# Fitting a minibinder to cytosine deaminase

This site on cytosine deaminase mixes hydrophobic side chains with charged ones and with exposed loop backbone. A binder has to cover the greasy parts while compensating the polar groups for any water it displaces. All structures and outcomes here are computed rather than measured, with each effect inferred by comparing predicted interfaces.

Target sequence: MAIESHHFDFMLEAIREAEASIAQGGLPIGAVLTRDNKIIARGHNNRVQENNPILHGEMSCLREAGAISFHDTVMYTTLSPCSMCAGALGLFKVKLVVIGESVTFEGSKDILDKFGIPWIDLADERSITMMKNWRSIPANERLWQGDIGN

Starting binder: SEAEYLEGTRNYLRQLARQDPAGFPGEIATARARYQSRIANDGANRRFFEELLAALEEVAAEFQ

A model of the two together, with the target as the first chain:
């Protein structure tokens, strides 16, 4: 799948969700869901904000979207999805997953592949640096490790 | 547009160089390796990552 400039525009919106999470004391993982190149839902990781370990950025975004058909939607997420989120994206047959970065976390591209869900990894420097800077604080690193089951 | 993203990336890297000059060479080396890996392994996007690498090297040269 070829990278296109609008992918970075929507990724910026996902990054803004991640920044909102930081402002609330949470993990900087954000997502937006689009249809026909319009944002129809947005969200961020809410592990800390809602004391709920399954509310990763993608899950929060799907919750905001509601019980709709996802076949024509594109999920933009600042970080490569974990196995839980990849499973949900696969189950609902999201059209495309656009990943900001997979340097912090390789994620579950293999699960997306098994469901036949195409993905694009932007290696977006804004996404990479946001996580790196946030994780440089030891308390935040502990939150990150907890969020991936460690 | 791609051109807008590349210019934004150059400006981001310039800010990093000014704000953390001690860490900048390491950040450049890490990003260079990442783009080189994508150039070697991501045929569909090879040209895009070649342009990112060129943008990175342009900024690196400004701060030598």
């Amino acid at each position: 799948m070829a990278i296109e400039s609008h992918h970075f525009d929507f990724m910026l919106e996902a990054i803004r969700e991640a920044e909102a999470s930081i402002a609330q004391g949470g993990l900087p993982i954000g997502a937006v869901l689009t249809r026909d190149n319009k944002i129809i839902a947005r969200g961020h990781n809410n592990r800390v904000q809602e004391n709920n370990p399954i509310l990763h950025g993608e899950m929060s975004c799907l919750r905001e979207a509601g019980a709709i058909s996802f076949h024509d939607t594109v999920m933009y997420t600042t970080l490569s999805p974990c196995s839980m989120c990849a499973g949900a994206l696969g189950l609902f047959k999201v059209k495309l997953v656009v990943i900001g970065e997979s340097v912090t976390f390789e994620g579950s591209k293999d699960i997306l592949d098994k469901f036949g869900i195409p993905w694009i990894d932007l290696a977006d420097e804004r996404s990479i640096t946001m996580m790196k800077n946030w994780r440089s604080i030891p308390a935040n690193e502990r939150l990150w490790q907890g969020d991936i089951g460690n | 547009s791609e051109a807008e993203y590349l210019e934004g990336t150059r400006n981001y890297l310039r800010q990093l160089a000014r704000q953390d000059p001690a860490g900048f060479p390491g950040e450049i080396a890490t990003a260079r390796a990442r783009y080189q890996s994508r150039i070697a392994n991501d045929g569909a996007n090879r040209r895009f990552f070649e342009e990112l690498l060129a943008a990175l090297e342009e900024v690196a040269a400004e701060f030598q």

The binder has three helices. Helices 1 and 2 meet the target helix running from E125 to N133, while helix 3 and the loop before it lie near target I3. Each mutant is made from, and compared with, the best design so far, called the template.

## Y12T

Carrying Y12T, the binder is predicted to bind far better than the starting template. On helix 1, threonine gives up the tyrosine's hydrogen bond to target T129 but still rests against target E125 and T129. Binder Y5 gains contacts with target D124, E125 and R126, suggesting that the compact side chain lets the helix settle more snugly. This mutant becomes the template.

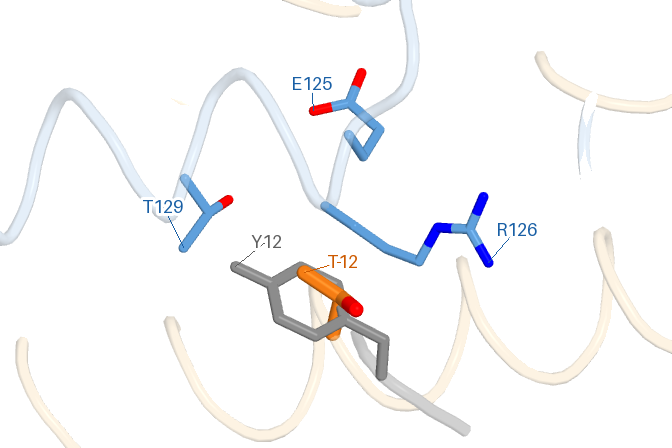
Y12T beside target E125, R126 and T129, with the old side chain gray, the new one orange and target residues blue. Each close-up shows one of several predicted models, with close polar atoms joined by dashes; the discussion ignores those that don't recur across predictions.

## R38M

Set against the template, R38M is judged far worse in predicted binding. The arginine, on helix 2, hydrogen-bonds to the backbone of target D121. Methionine's side chain cannot donate such a bond, which may be why the binder can no longer be placed reliably. R38 stays.

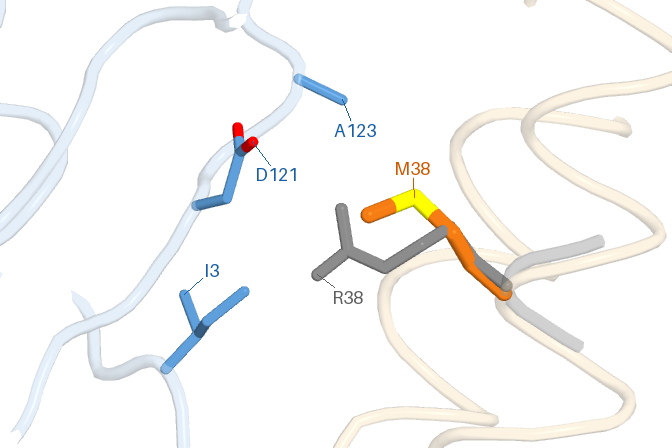
R38M with target I3, D121 and A123.

## L16T and A31V

By the model's reckoning, the L16T and A31V mutant binds more strongly than the template. On helix 2, valine packs against target E125, which alanine only grazes. On helix 1, threonine brushes target T129, where leucine has no stable contact. The added packing may outweigh the loss of hydrogen bonds from binder Y5 and Y35 to target E125, but neither replacement can be credited alone. Both enter the template.

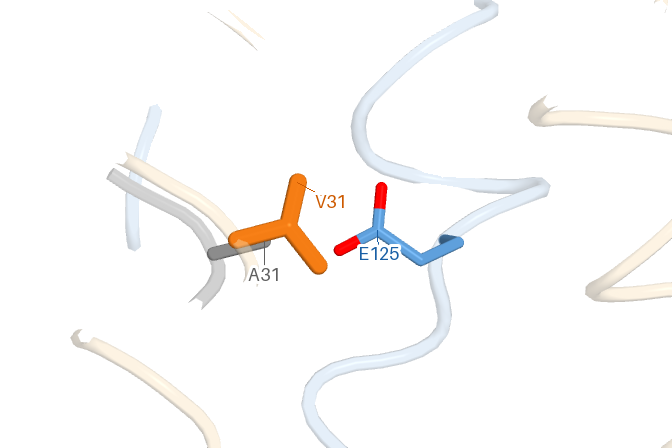
A31V beside target E125.

## Y5L and L13Y

Checked in silico, Y5L with L13Y looks like a large downgrade. Binder Y5, on helix 1, spans target F8, D124 and R126, whereas leucine reaches only F8. The new Y13 leans on target E125, but binder T9 and T12 lose their packing there. Either the missing ring or the added bulk could be responsible, and neither replacement is kept.

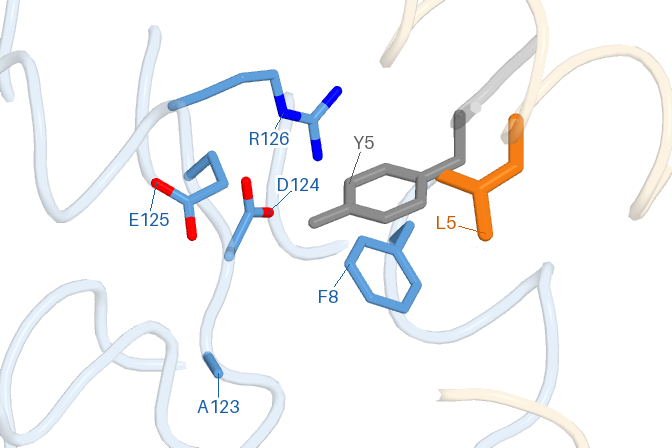
Y5L with target F8 and A123 through R126.

## T12D and N45H

The T12D and N45H mutant is classed by the prediction as strongly affinity-reducing. Aspartate loses threonine's packing on target E125 and T129, perhaps repelled by the glutamate. In the binder's loop, N45 hydrogen-bonds to the backbone of target M1 and I3, while histidine keeps only the bond to M1. The effects cannot be separated, and the template stands.

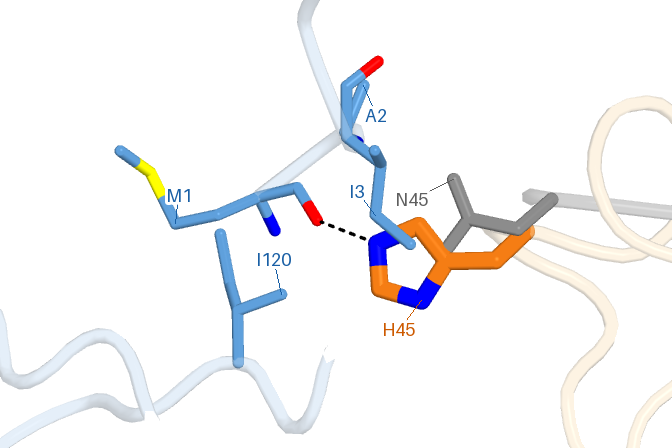
N45H with target M1, A2, I3 and I120.

## Q19V

The predicted consequence of Q19V is roughly preserved binding. Glutamine on helix 1 only skims target N133, and valine finds no lasting partner, so there seems little to lose at this position. The template keeps Q19.

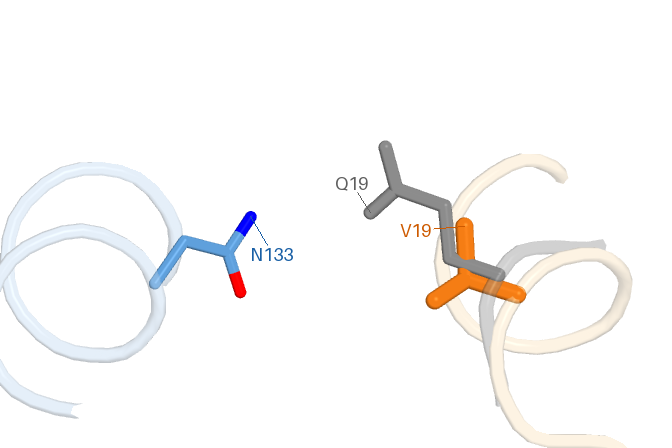
Q19V near target N133.

## F48L

With F48L, the binder improves on the template in modelled binding. Leucine on helix 3 covers target I3 and F8, as phenylalanine does, so this hydrophobic patch apparently needs no ring here. Packing on target E125 passes from binder T9 to L13, though the contacts do not clearly explain the gain. F48L joins the template.

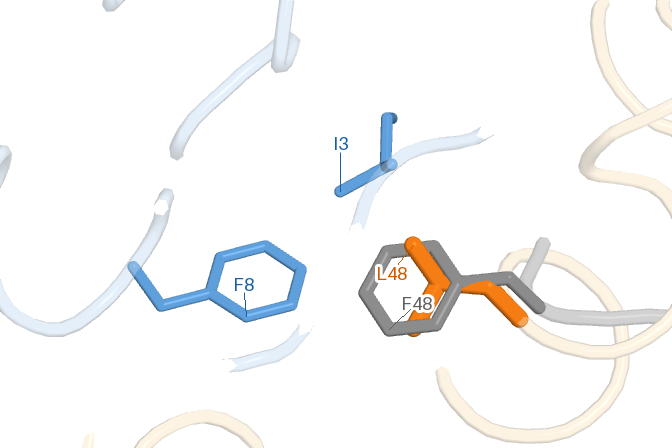
F48L against target I3 and F8.

## Y5R

Compared with the template, Y5R is judged far worse in computed binding. Arginine holds none of the tyrosine's contacts with target F8, D124 and R126. The binder shifts, parting its L13 from target E125 and its F49 from target A123. A flexible cation is probably a poor substitute for a flat ring, especially beside target R126. Y5 stays.

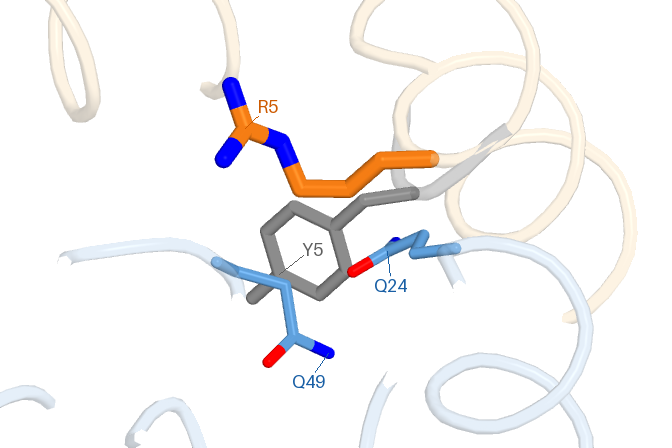
Y5R with target Q24 and Q49, the old binder laid onto the new pose.

## E2S and V31H

The model reckons the E2S and V31H mutant a far weaker binder than the template. No trustworthy bound arrangement emerges. Binder E2 hydrogen-bonds to target S5 through its backbone, which serine could in principle also do, while histidine may be too bulky where V31 meets target E125. That suspicion is untested, and both replacements are dropped.

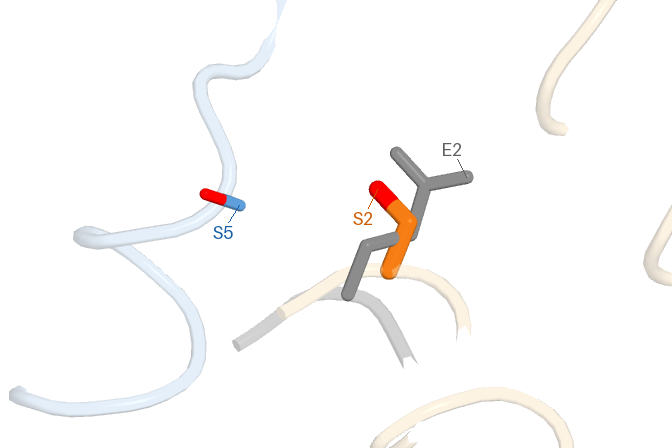
E2S beside target S5.

## E27L

In silico, E27L looks like a major downgrade. Glutamate on helix 2 forms a salt bridge with target K132, despite lying near the like-charged target E125. Leucine packs on target T129 and K132 but cannot pair charges, and the bridge from binder R34 to target E125 also disappears. Salt bridges seem worth more here than the added packing, and E27 stays.

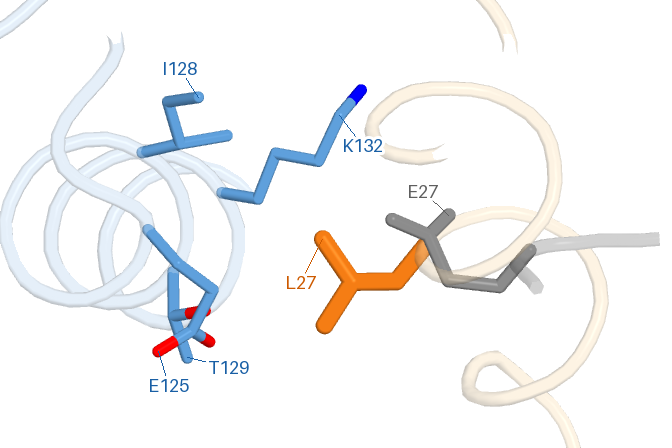
E27L with target E125, I128, T129 and K132.

## R38Y

The prediction classes R38Y as affinity-reducing. Tyrosine lies against target A123 but loses the hydrogen bond to the target D121 backbone, and binder F49 comes away from target I3. Together with R38M, this suggests that arginine's reach and donor geometry matter more than bulk. The template is unchanged.

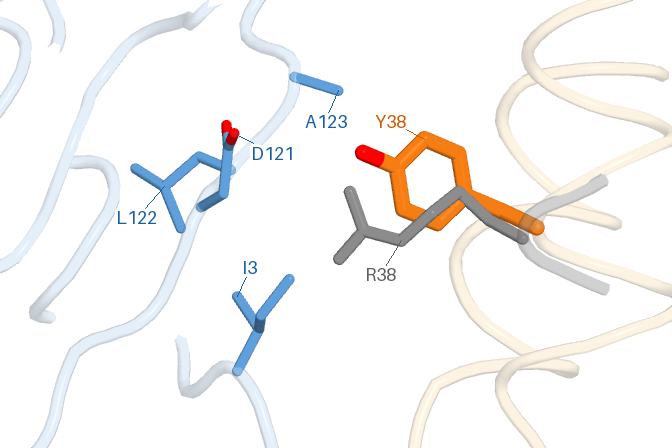
R38Y with target I3, D121, L122 and A123.

## Q19H and E27L

The computed consequence of Q19H with E27L is greatly weakened binding. The binder sits differently, with its H19 on target W119 and its L27 against target E4, F8 and L122. Since E27L alone fares badly, losing the bridge to target K132 may suffice as an explanation, but the histidine's share is unknown. Neither is kept.

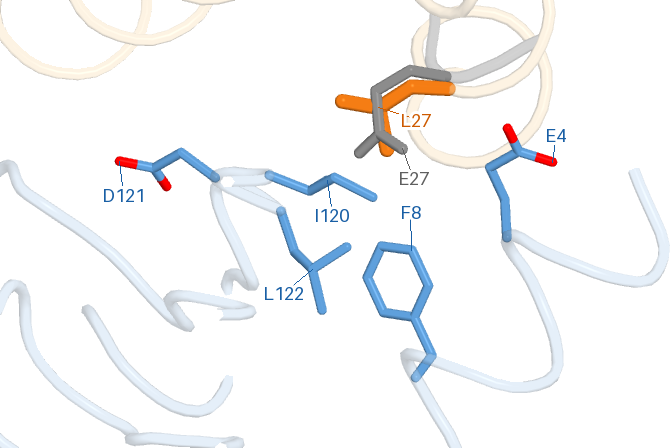
E27L with target E4, F8 and I120 through L122, the old binder laid onto the new pose.

## T12Q

Carrying T12Q, the binder is expected to bind less well than the template. Glutamine hydrogen-bonds to target T129 and the backbone of target E125, yet neither it nor binder L13 now packs on that glutamate. As with the original tyrosine, a larger side chain with extra hydrogen bonding appears to lose out to a close fit. T12 stays.

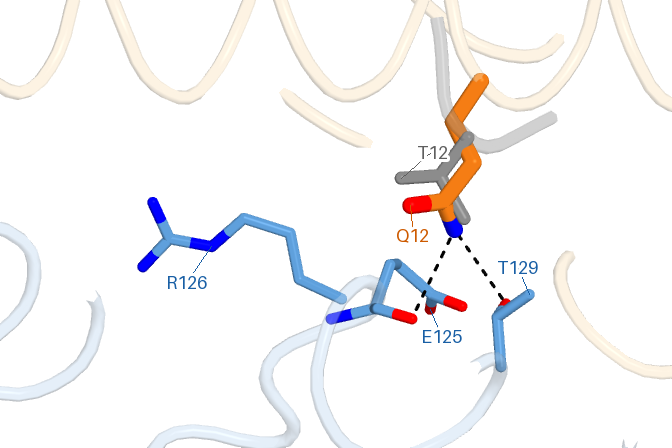
T12Q beside target E125, R126 and T129.

## G8E

Weighed against the template, G8E is judged about equivalent in predicted binding. Glycine on helix 1 hardly reaches target R126, whereas glutamate packs against it and forms a salt bridge. Binder E2 loses its backbone bond to target S5, and this or the cost of desolvating charges may cancel the gain. The template keeps G8.

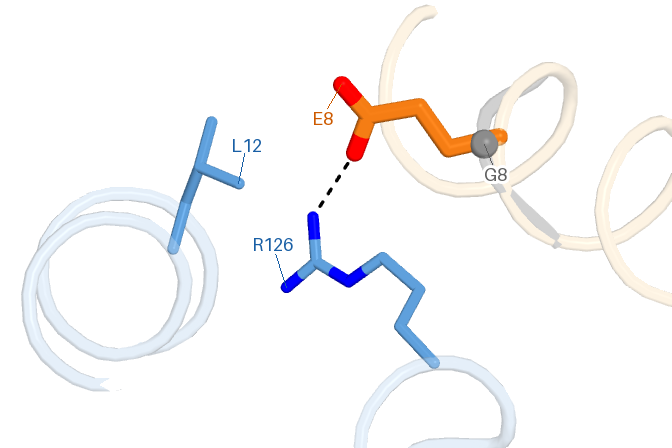
G8E with target L12 and R126.

## E4Y and N45S

E4Y with N45S is classed as sharply affinity-reducing in the model. The binder finds no dependable placement. E4Y removes a negative charge on helix 1 near target D9 but adds bulk, while serine may be too short to reproduce N45's bonds to the backbone of target M1 and I3. The cause is unresolved, and neither is adopted.

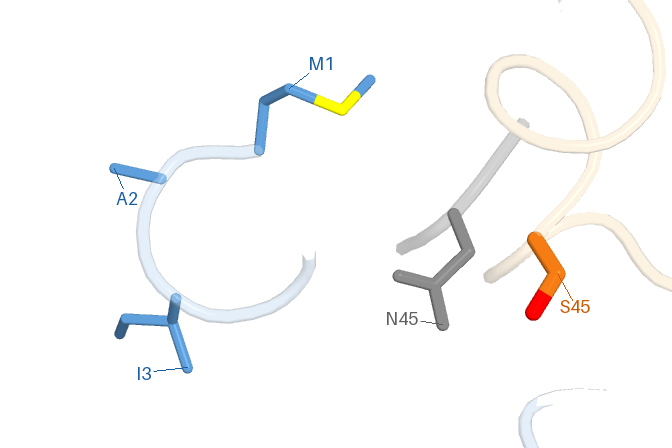
N45S with target M1, A2 and I3.

## Y5F and Y35K

The modelled consequence of Y5F with Y35K is much weaker binding. Phenylalanine keeps the packing on target F8, D124 and R126. Lysine on helix 2 adds a salt bridge to target E125 and a hydrogen bond to the target A123 backbone. However, binder T12 and L13 lose their packing on target E125, which may be the greater cost. Either replacement could be responsible, and the template stands.

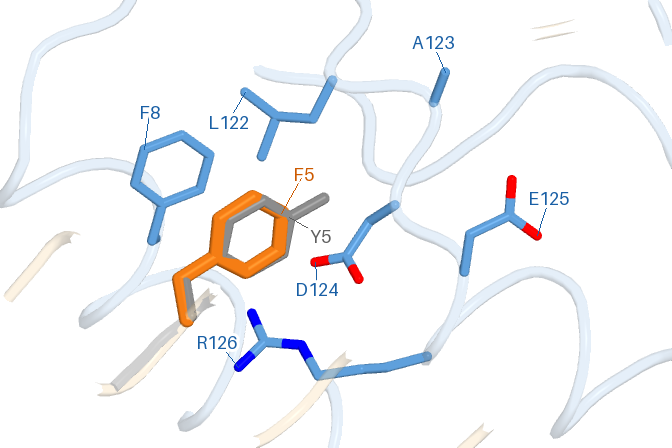
Y5F with target F8 and L122 through R126.

## The final design and what the target wants

The best design of the series carries Y12T, L16T, A31V and F48L. It has a confidently modelled interface and is predicted to bind far better than the start.

Final binder: SEAEYLEGTRNTLRQTARQDPAGFPGEIATVRARYQSRIANDGANRRLFEELLAALEEVAAEFQ

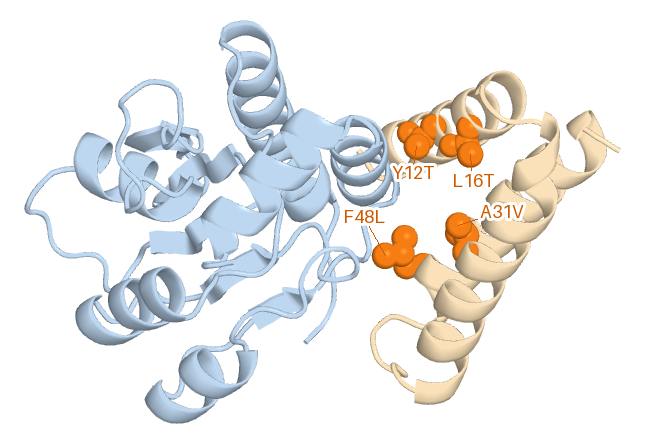
The final complex, with the target pale blue, the binder pale orange and side chains that differ from the start as orange spheres.

The predictions favor close packing around target E125, supplied by a compact, uncharged threonine at binder position 12, leucine at 13 and valine at 31, although the valine's benefit is seen only alongside L16T. They also favor tyrosine at binder position 5, spanning target F8, D124 and R126, and leucine over phenylalanine at 48, against target I3 and F8.

Among polar contacts, they favor arginine at binder position 38 for the target D121 backbone and glutamate at 27 for target K132. The best design also keeps binder R34 paired with target E125 and binder N45 bonded to the target's N-terminal backbone, though neither is tested alone. Binder positions 8 and 19 tolerate the single replacements tried.

The predictions argue against trading binder E27 or R38 for hydrophobic bulk, putting arginine at 5, or enlarging 12. A new hydrogen bond or salt bridge is no assurance of better predicted binding, particularly when packing around target E125 is lost with it.